# Fitting a nanobody to the strand and helices of a RelE/ParE toxin

This site poses two chemical problems at once: a strand whose backbone needs precisely placed hydrogen-bond partners, and adjoining helices that mix greasy and polar side chains. The target is a bacterial RelE/ParE family toxin from a type II toxin-antitoxin system.

Target sequence: MKIVWLSLAQRDLASIFAYYQNAAGNDVAARLVQRIVHSASNLIDHPYLGPPSATTDGVHELQVARLPYVLPYRVVNERIEILRVFHESQDRPSAWQNK

Starting nanobody: QVQLVESGGGLVQAGDSLRLSCAASGRTFSDFTMAWFRQAPGKEREFVAAISLRDDSEYYADSVRGRFTISKDNAKNTVNLRMNSLKSEDTAIYYCAANEWNLGFLIAQPNKDGYWGQGTQVTVSS

Computed backbone of the complex, before any changes:
Amino acid sequence: MKIVWLSLAQRDLASIFAYYQNAAGNDVAARLVQRIVHSASNLIDHPYLGPPSATTDGVHELQVARLPYVLPYRVVNERIEILRVFHESQDRPSAWQNK
Amino acid sequence: QVQLVESGGGLVQAGDSLRLSCAASGRTFSDFTMAWFRQAPGKEREFVAAISLRDDSEYYADSVRGRFTISKDNAKNTVNLRMNSLKSEDTAIYYCAANEWNLGFLIAQPNKDGYWGQGTQVTVSS
């Protein structure tokens, strides 16, 4: 199993990095992004650890431990594809873009 | 000090495949993200693909996803880019880059604090 971060998730990570870089400096921003990225490693051995999405067929949602982030993801051809990096305080979209 | 050396570039026909390699020396890269960027004549350098050496996460630009595959070989201390279904638009100088923990360079332009190779030319004729 490999973890692949799709383009919207990459943009979400860049936005998170930029926000915390400005608020707290490069080291804090880098460590935060690293914690988010590393939380996905649990999916390698447990691909269905995240419960199914209520809104999007074929998508599961992983809660990042001890951080207010959710990773909607899918399992495709022995890959775990991370669709977004979503902050829990934001209004949830009606469905995850699953493409 | 870290040195990155690209190899595997060349002239190919559209539809062909090519494999680029990036050899790293000088120290262990266990916490680095290694990436490929490319620059066509008259254009800005653009992100192609990256792999985190810490957790093997992979990242692709939309223009290459599904066609290109990044991988690592820890025994050889190399990162490879397999490029399938090449198009004339893929013609560029391809650069290997490495940066410690700084995932920001995946979206923004390359960080000045990163390590860069000298580049290898890939030319795709129609």

All structures and binding outcomes here were computed, not measured. Numbering runs sequentially along each chain, without an antibody scheme.

Initially, the binder's E58, in CDR2, paired backbones with target I3 and W5. Framework residues Y60, D62 and R65 met target V4, S7 and L6, respectively. Each candidate was built on the best design so far, called the parent sequence.

## S57→T + I107→P

In CDR2, S57 hydrogen-bonded to target W5, while I107 in CDR3 rested against target Q10 and A14. Predicted binding was weaker, and no reliable complex emerged. Threonine's branch may have crowded the strand, or proline may have restricted the loop.

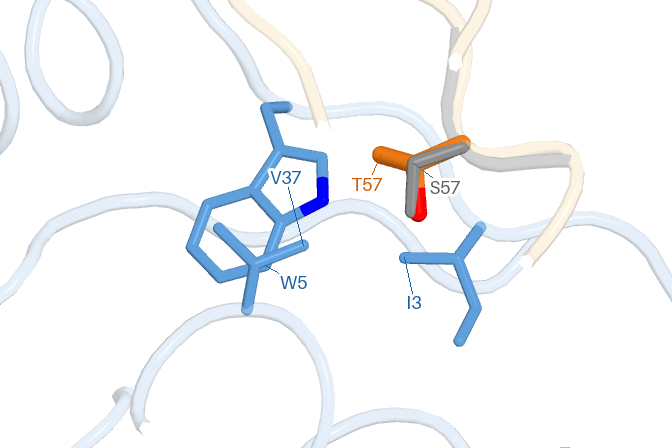
S57→T overlaid on the parent's pose near target I3, W5 and V37, with the old side chain gray, the new orange and the target blue. Only one of the repeated predictions is pictured each time, with dashes for its possible hydrogen bonds; only those that persist from model to model count as bonds in the text.

## R54→H + S57→L

These CDR2 changes replaced two hydrogen-bonding residues, the partners of target H38 and W5, respectively. The candidate was a poorer predicted binder, with an uncertain placement. Possibly histidine lacked arginine's reach, or the serine hydroxyl was missed.

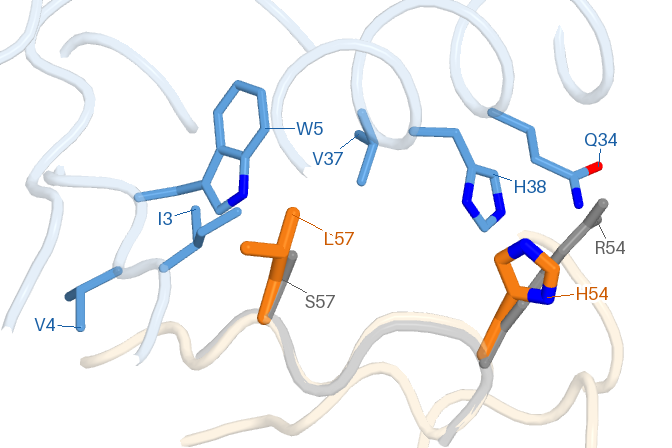
R54→H + S57→L overlaid on the parent's pose near target W5 and H38.

## R54→Y + G104→I

R54 leaned on and hydrogen-bonded to target H38, and G104 in CDR3 grazed target F17. The pair was computed to be unfavorable. Without a dependable structure, crowding by either new side chain is only a guess.

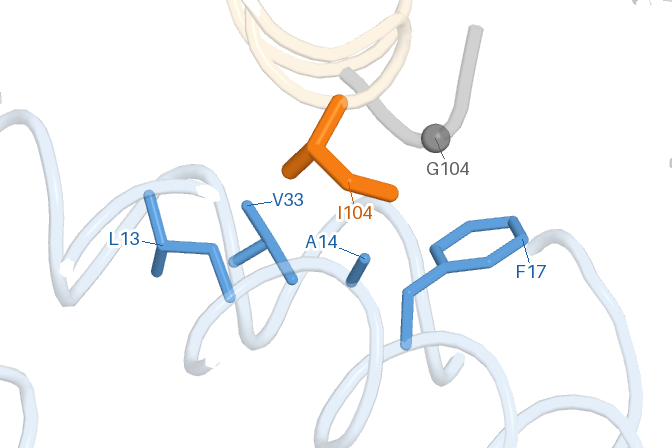
G104→I beside target L13, A14, F17 and V33.

## S57→V + I107→Q

Valine removed the hydroxyl serving target W5, and glutamine replaced the hydrocarbon lying against target Q10 and A14. This was predicted to impair binding and left the docking unresolved. Either polarity switch could have been responsible.

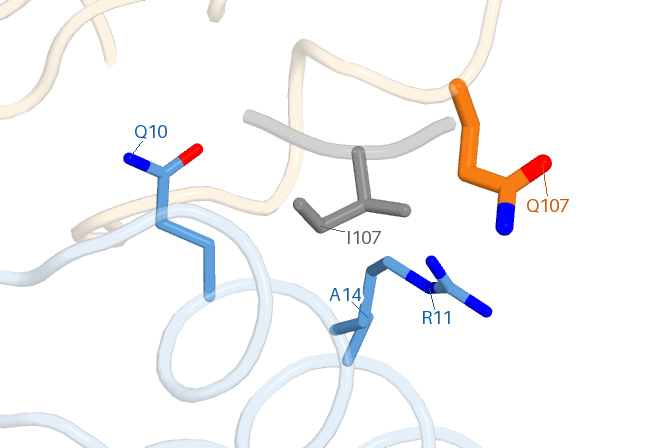
I107→Q overlaid on the parent's pose near target Q10, R11 and A14.

## D55→G + W101→L

D55 in CDR2 lay against target H38, while W101 in CDR3 brushed target A30 and Q34. Predicted binding was much stronger, and this became the parent sequence.

Neither new residue touched much, but the binder shifted. Its D56 now paired backbones with target I3, hydrogen-bonded to target S41 and pressed against target I44. Glycine's small size and flexibility plausibly let the strand pairing extend, although shedding the bulky tryptophan may also have helped.

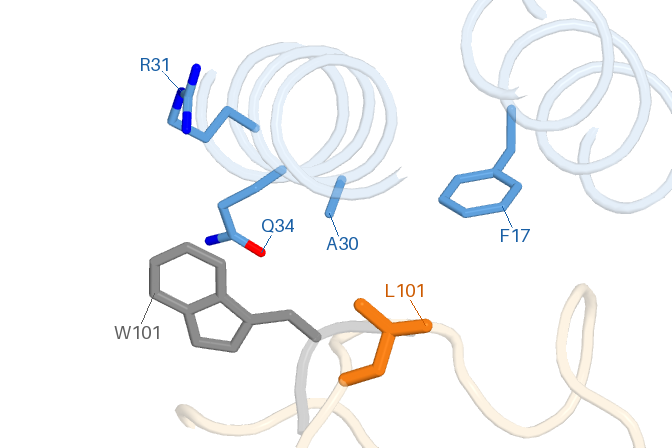
W101→L beside target F17, A30, R31 and Q34.

## E58→T + N111→D

Besides its backbone pairing, E58 formed a salt bridge with target K2. N111 in CDR3 had no lasting contact. The result was a far poorer predicted binder, without a trustworthy pose. Threonine may have been too short to lie along the lysine, though the new aspartate could also have disturbed CDR3.

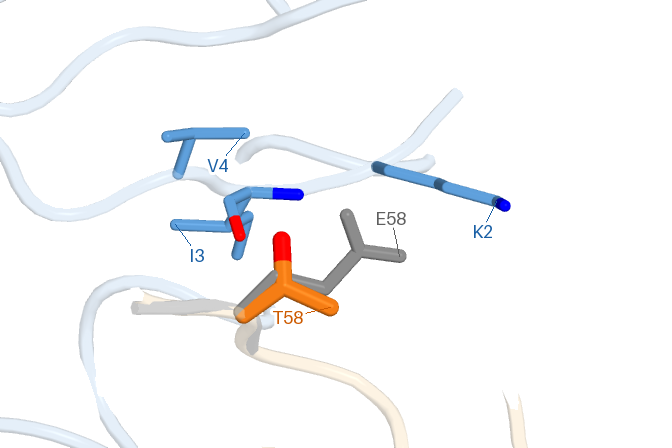
E58→T overlaid on the parent's pose near target K2, I3 and V4.

## N102→K + I107→V

Within CDR3, N102 hydrogen-bonded to target Q34, and I107 now sat against target F17. These changes were predicted to improve binding, and both entered the parent sequence.

K102 took over the contact with target F17 as V107 disengaged. Lysine's methylene chain can cover an aromatic ring, which may explain the gain. It came despite the loss of E58's salt bridge to target K2.

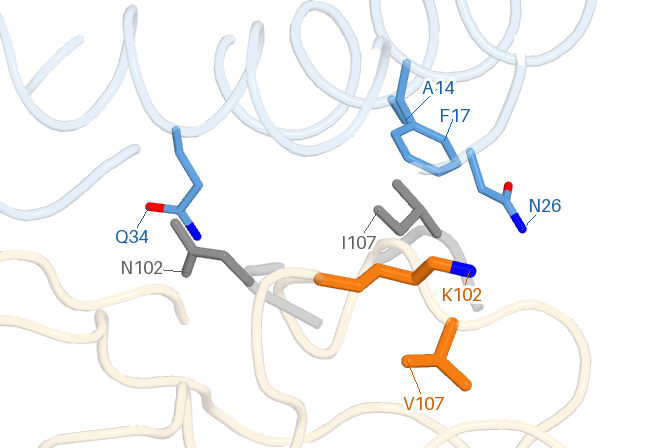
N102→K + I107→V beside target A14, F17, N26 and Q34.

## Y59→F + F105→H

Y59 in CDR2 contacted target W5 and Q10, and F105 in CDR3 covered target Q10 and L13. Predicted binding weakened.

F59 kept its partners and added target V37. H105 moved to target F17, while the binder's L106 lost target A14 and F17. The more polar ring may have upset this hydrophobic patch, but its effect was not isolated.

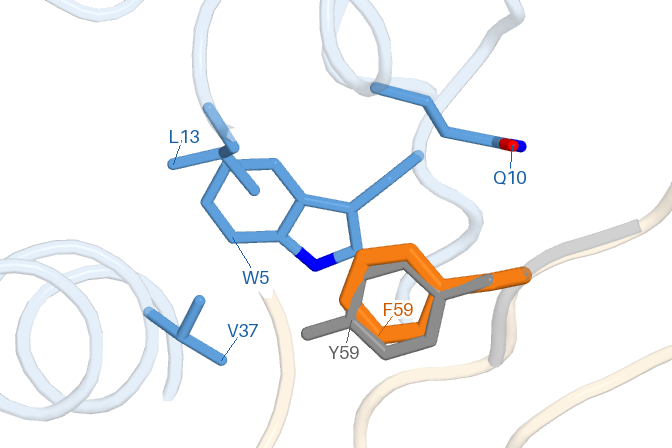
Y59→F beside target W5, Q10, L13 and V37.

## S57→D + E58→M

S57 bonded to target W5, and neighboring E58 lay along target K2 while pairing with the strand. Changing both was computed to be strongly unfavorable, and no convincing arrangement was found. Moving the negative charge back one position may have put it where nothing could compensate for it.

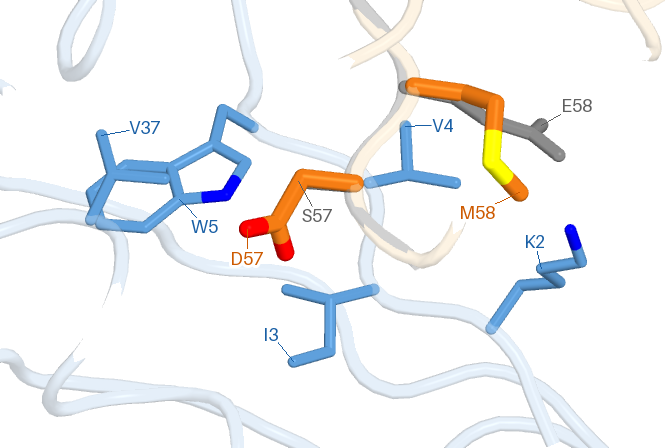
S57→D + E58→M overlaid on the parent's pose near target K2, I3 and W5.

## R54→H + G55→Q

R54 rested on target H38, and G55's backbone hydrogen-bonded to target K2. Predicted binding was much weaker.

H54 disengaged and Q55 reached target V37 and H38, but the binder's D56 lost target I3, S41 and I44. Those contacts had also been absent with the original D55, suggesting that a side chain at 55 obstructs them.

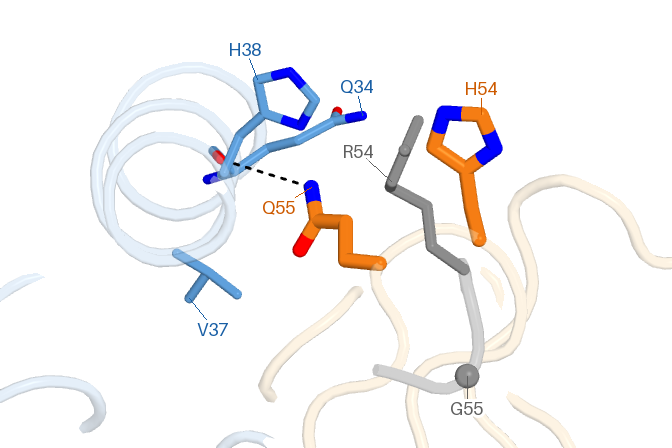
R54→H + G55→Q near target Q34, V37 and H38, with the parent overlaid on the new pose.

## D56→W + Y59→K

D56 engaged target I3, S41 and I44, and Y59 lay against target W5 and Q10. The replacements were predicted to impair binding severely, leaving no credible pose. Tryptophan may not have fitted, and lysine gave up an aromatic surface.

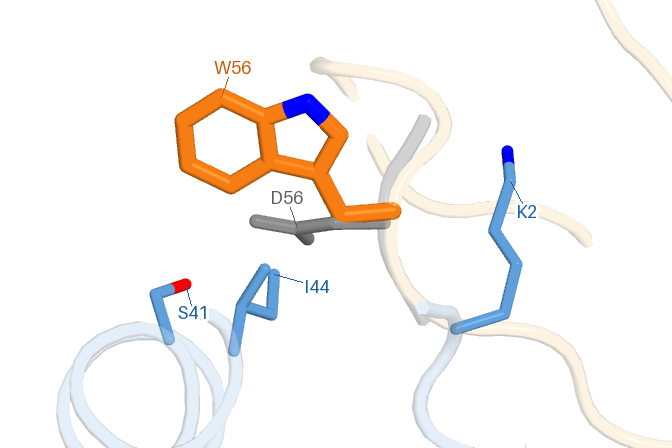
D56→W overlaid on the parent's pose near target K2, S41 and I44.

## T33→L + G55→D

The binder's T33, in CDR1, skimmed target Q34, while G55 bonded to target K2. This candidate was a much poorer predicted binder and could not be placed reliably. Restoring aspartate plausibly undid the close approach of CDR2, although leucine may have contributed.

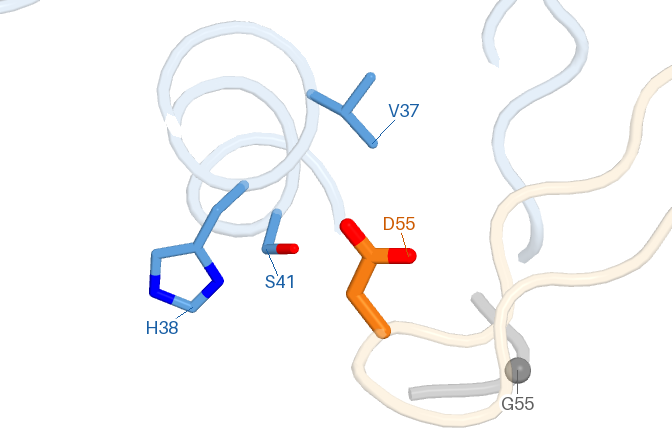
G55→D overlaid on the parent's pose near target V37, H38 and S41.

## T33→A + E58→D

Both changes shortened a side chain: T33 at the fringe of target Q34, and E58 alongside target K2. Together they were computed to be highly unfavorable.

D58 kept the backbone pairing and even formed a salt bridge with target K2. A33 made no steady contact, L101 lost target A30, and L103 gained target V33. These contacts do not explain so large a drop.

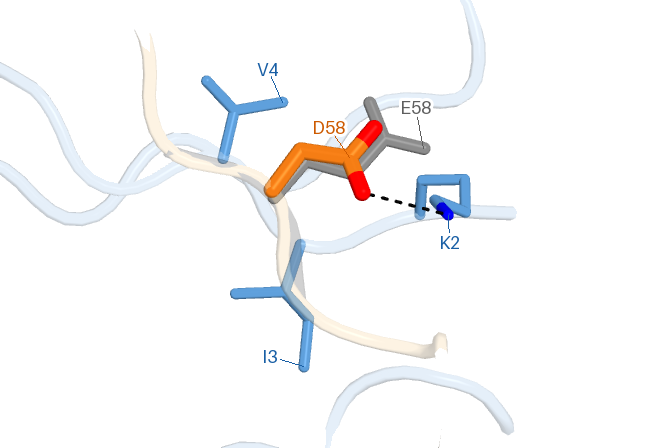
E58→D beside target K2, I3 and V4.

## L101→N + L103→F

In CDR3, L101 touched target A30 and bonded through its backbone to target Q34. L103 only grazed target V33, Q34 and V37. Predicted binding was weaker.

F103 settled against all three and target F17, but N101 made only glancing contacts. Despite some gains elsewhere, R54, K102 and F105 lost target H38, F17 and Q10, respectively. The new packing apparently did not repay those losses.

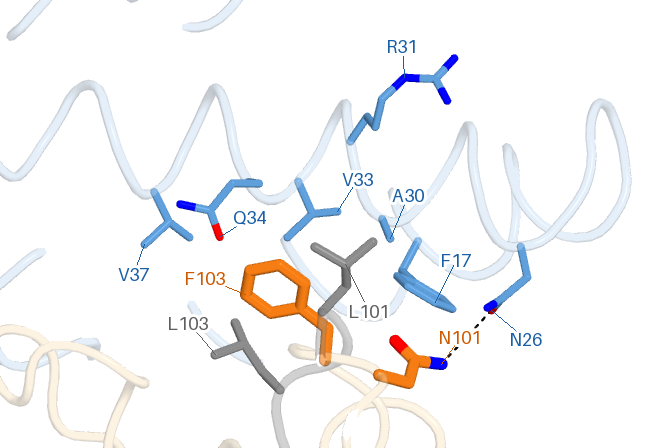
L101→N + L103→F beside target F17, A30, V33, Q34 and V37.

## T33→Y + D56→L

T33 lightly touched target Q34, while D56 contacted target I3, S41 and I44. The candidate was a far poorer predicted binder.

L56 retained target I3 and I44 but could not hydrogen-bond to target S41. Y33 found no stable partner, and the binder's L101 and F105 lost their packing. The missing hydrogen bond, a disturbed CDR3, or both may have been responsible.

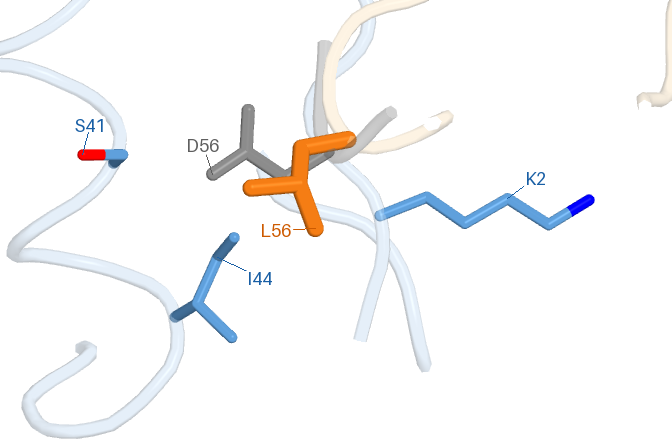
D56→L beside target K2, S41 and I44.

## L103→A + F105→Y

L103 sat loosely by target V33, Q34 and V37, and F105 covered target Q10 and L13. Predicted binding was far weaker, with no well-defined complex. Like histidine earlier, tyrosine added polarity at 105, which may suit this patch poorly. Alanine may also have removed support for the loop.

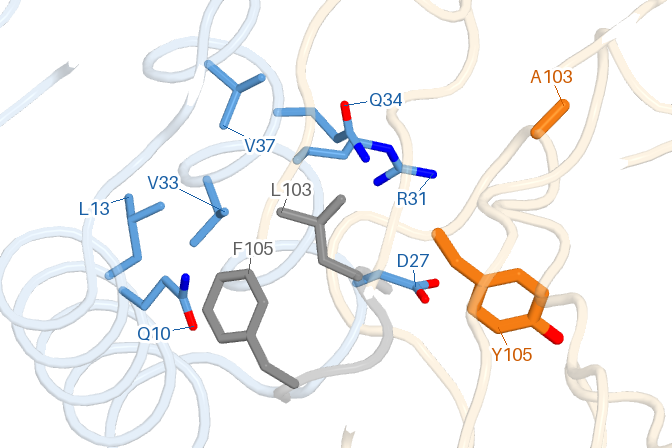
L103→A + F105→Y overlaid on the parent's pose near target Q10, L13, V33 and V37.

## K102→S + L106→I

Both CDR3 residues contacted target F17, with L106 also covering target A14. The pair was predicted to impair binding.

S102 made no lasting contact, I106 shifted to target Q10, and several other contacts rearranged. Uncovering the target's aromatic ring is a likely cause, though neither change was tested alone.

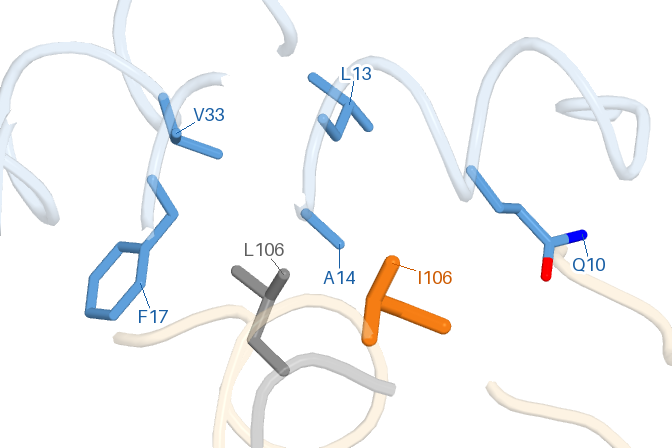
L106→I beside target Q10, L13, A14, F17 and V33.

## The resulting design and what the predictions favor

The best design carried D55→G + W101→L + N102→K + I107→V. It was a much better predicted binder than the start, with a confidently modelled interface.

Final sequence: QVQLVESGGGLVQAGDSLRLSCAASGRTFSDFTMAWFRQAPGKEREFVAAISLRGDSEYYADSVRGRFTISKDNAKNTVNLRMNSLKSEDTAIYYCAANELKLGFLVAQPNKDGYWGQGTQVTVSS

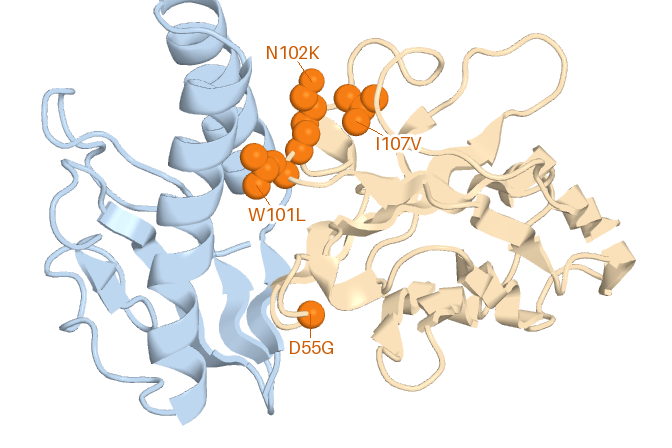
The whole final complex, with the target pale blue, the binder pale orange and side chains that differ from the start as orange spheres.

Along the strand, the predictions favor backbone pairing from binder positions 56 and 58 to target I3 and W5. The preferred CDR2 has glycine at 55, aspartate at 56 for target S41, serine at 57 for target W5, full-length glutamate at 58 and an aromatic ring at 59. At its edge, R54 meets target H38.

On the helices, they favor hydrocarbon surfaces from CDR3: L101 on target A30, F105 on target Q10 and L13, and L106 with the chain of K102 around target F17.

They argue against a side chain at 55, bulk at 56 or 57, shortening at 58 and polarity at 105. A salt bridge to target K2 appears to be a poor goal in itself, since it returned in several weaker predicted binders. Because every change came paired with another, these preferences for single positions remain inferences.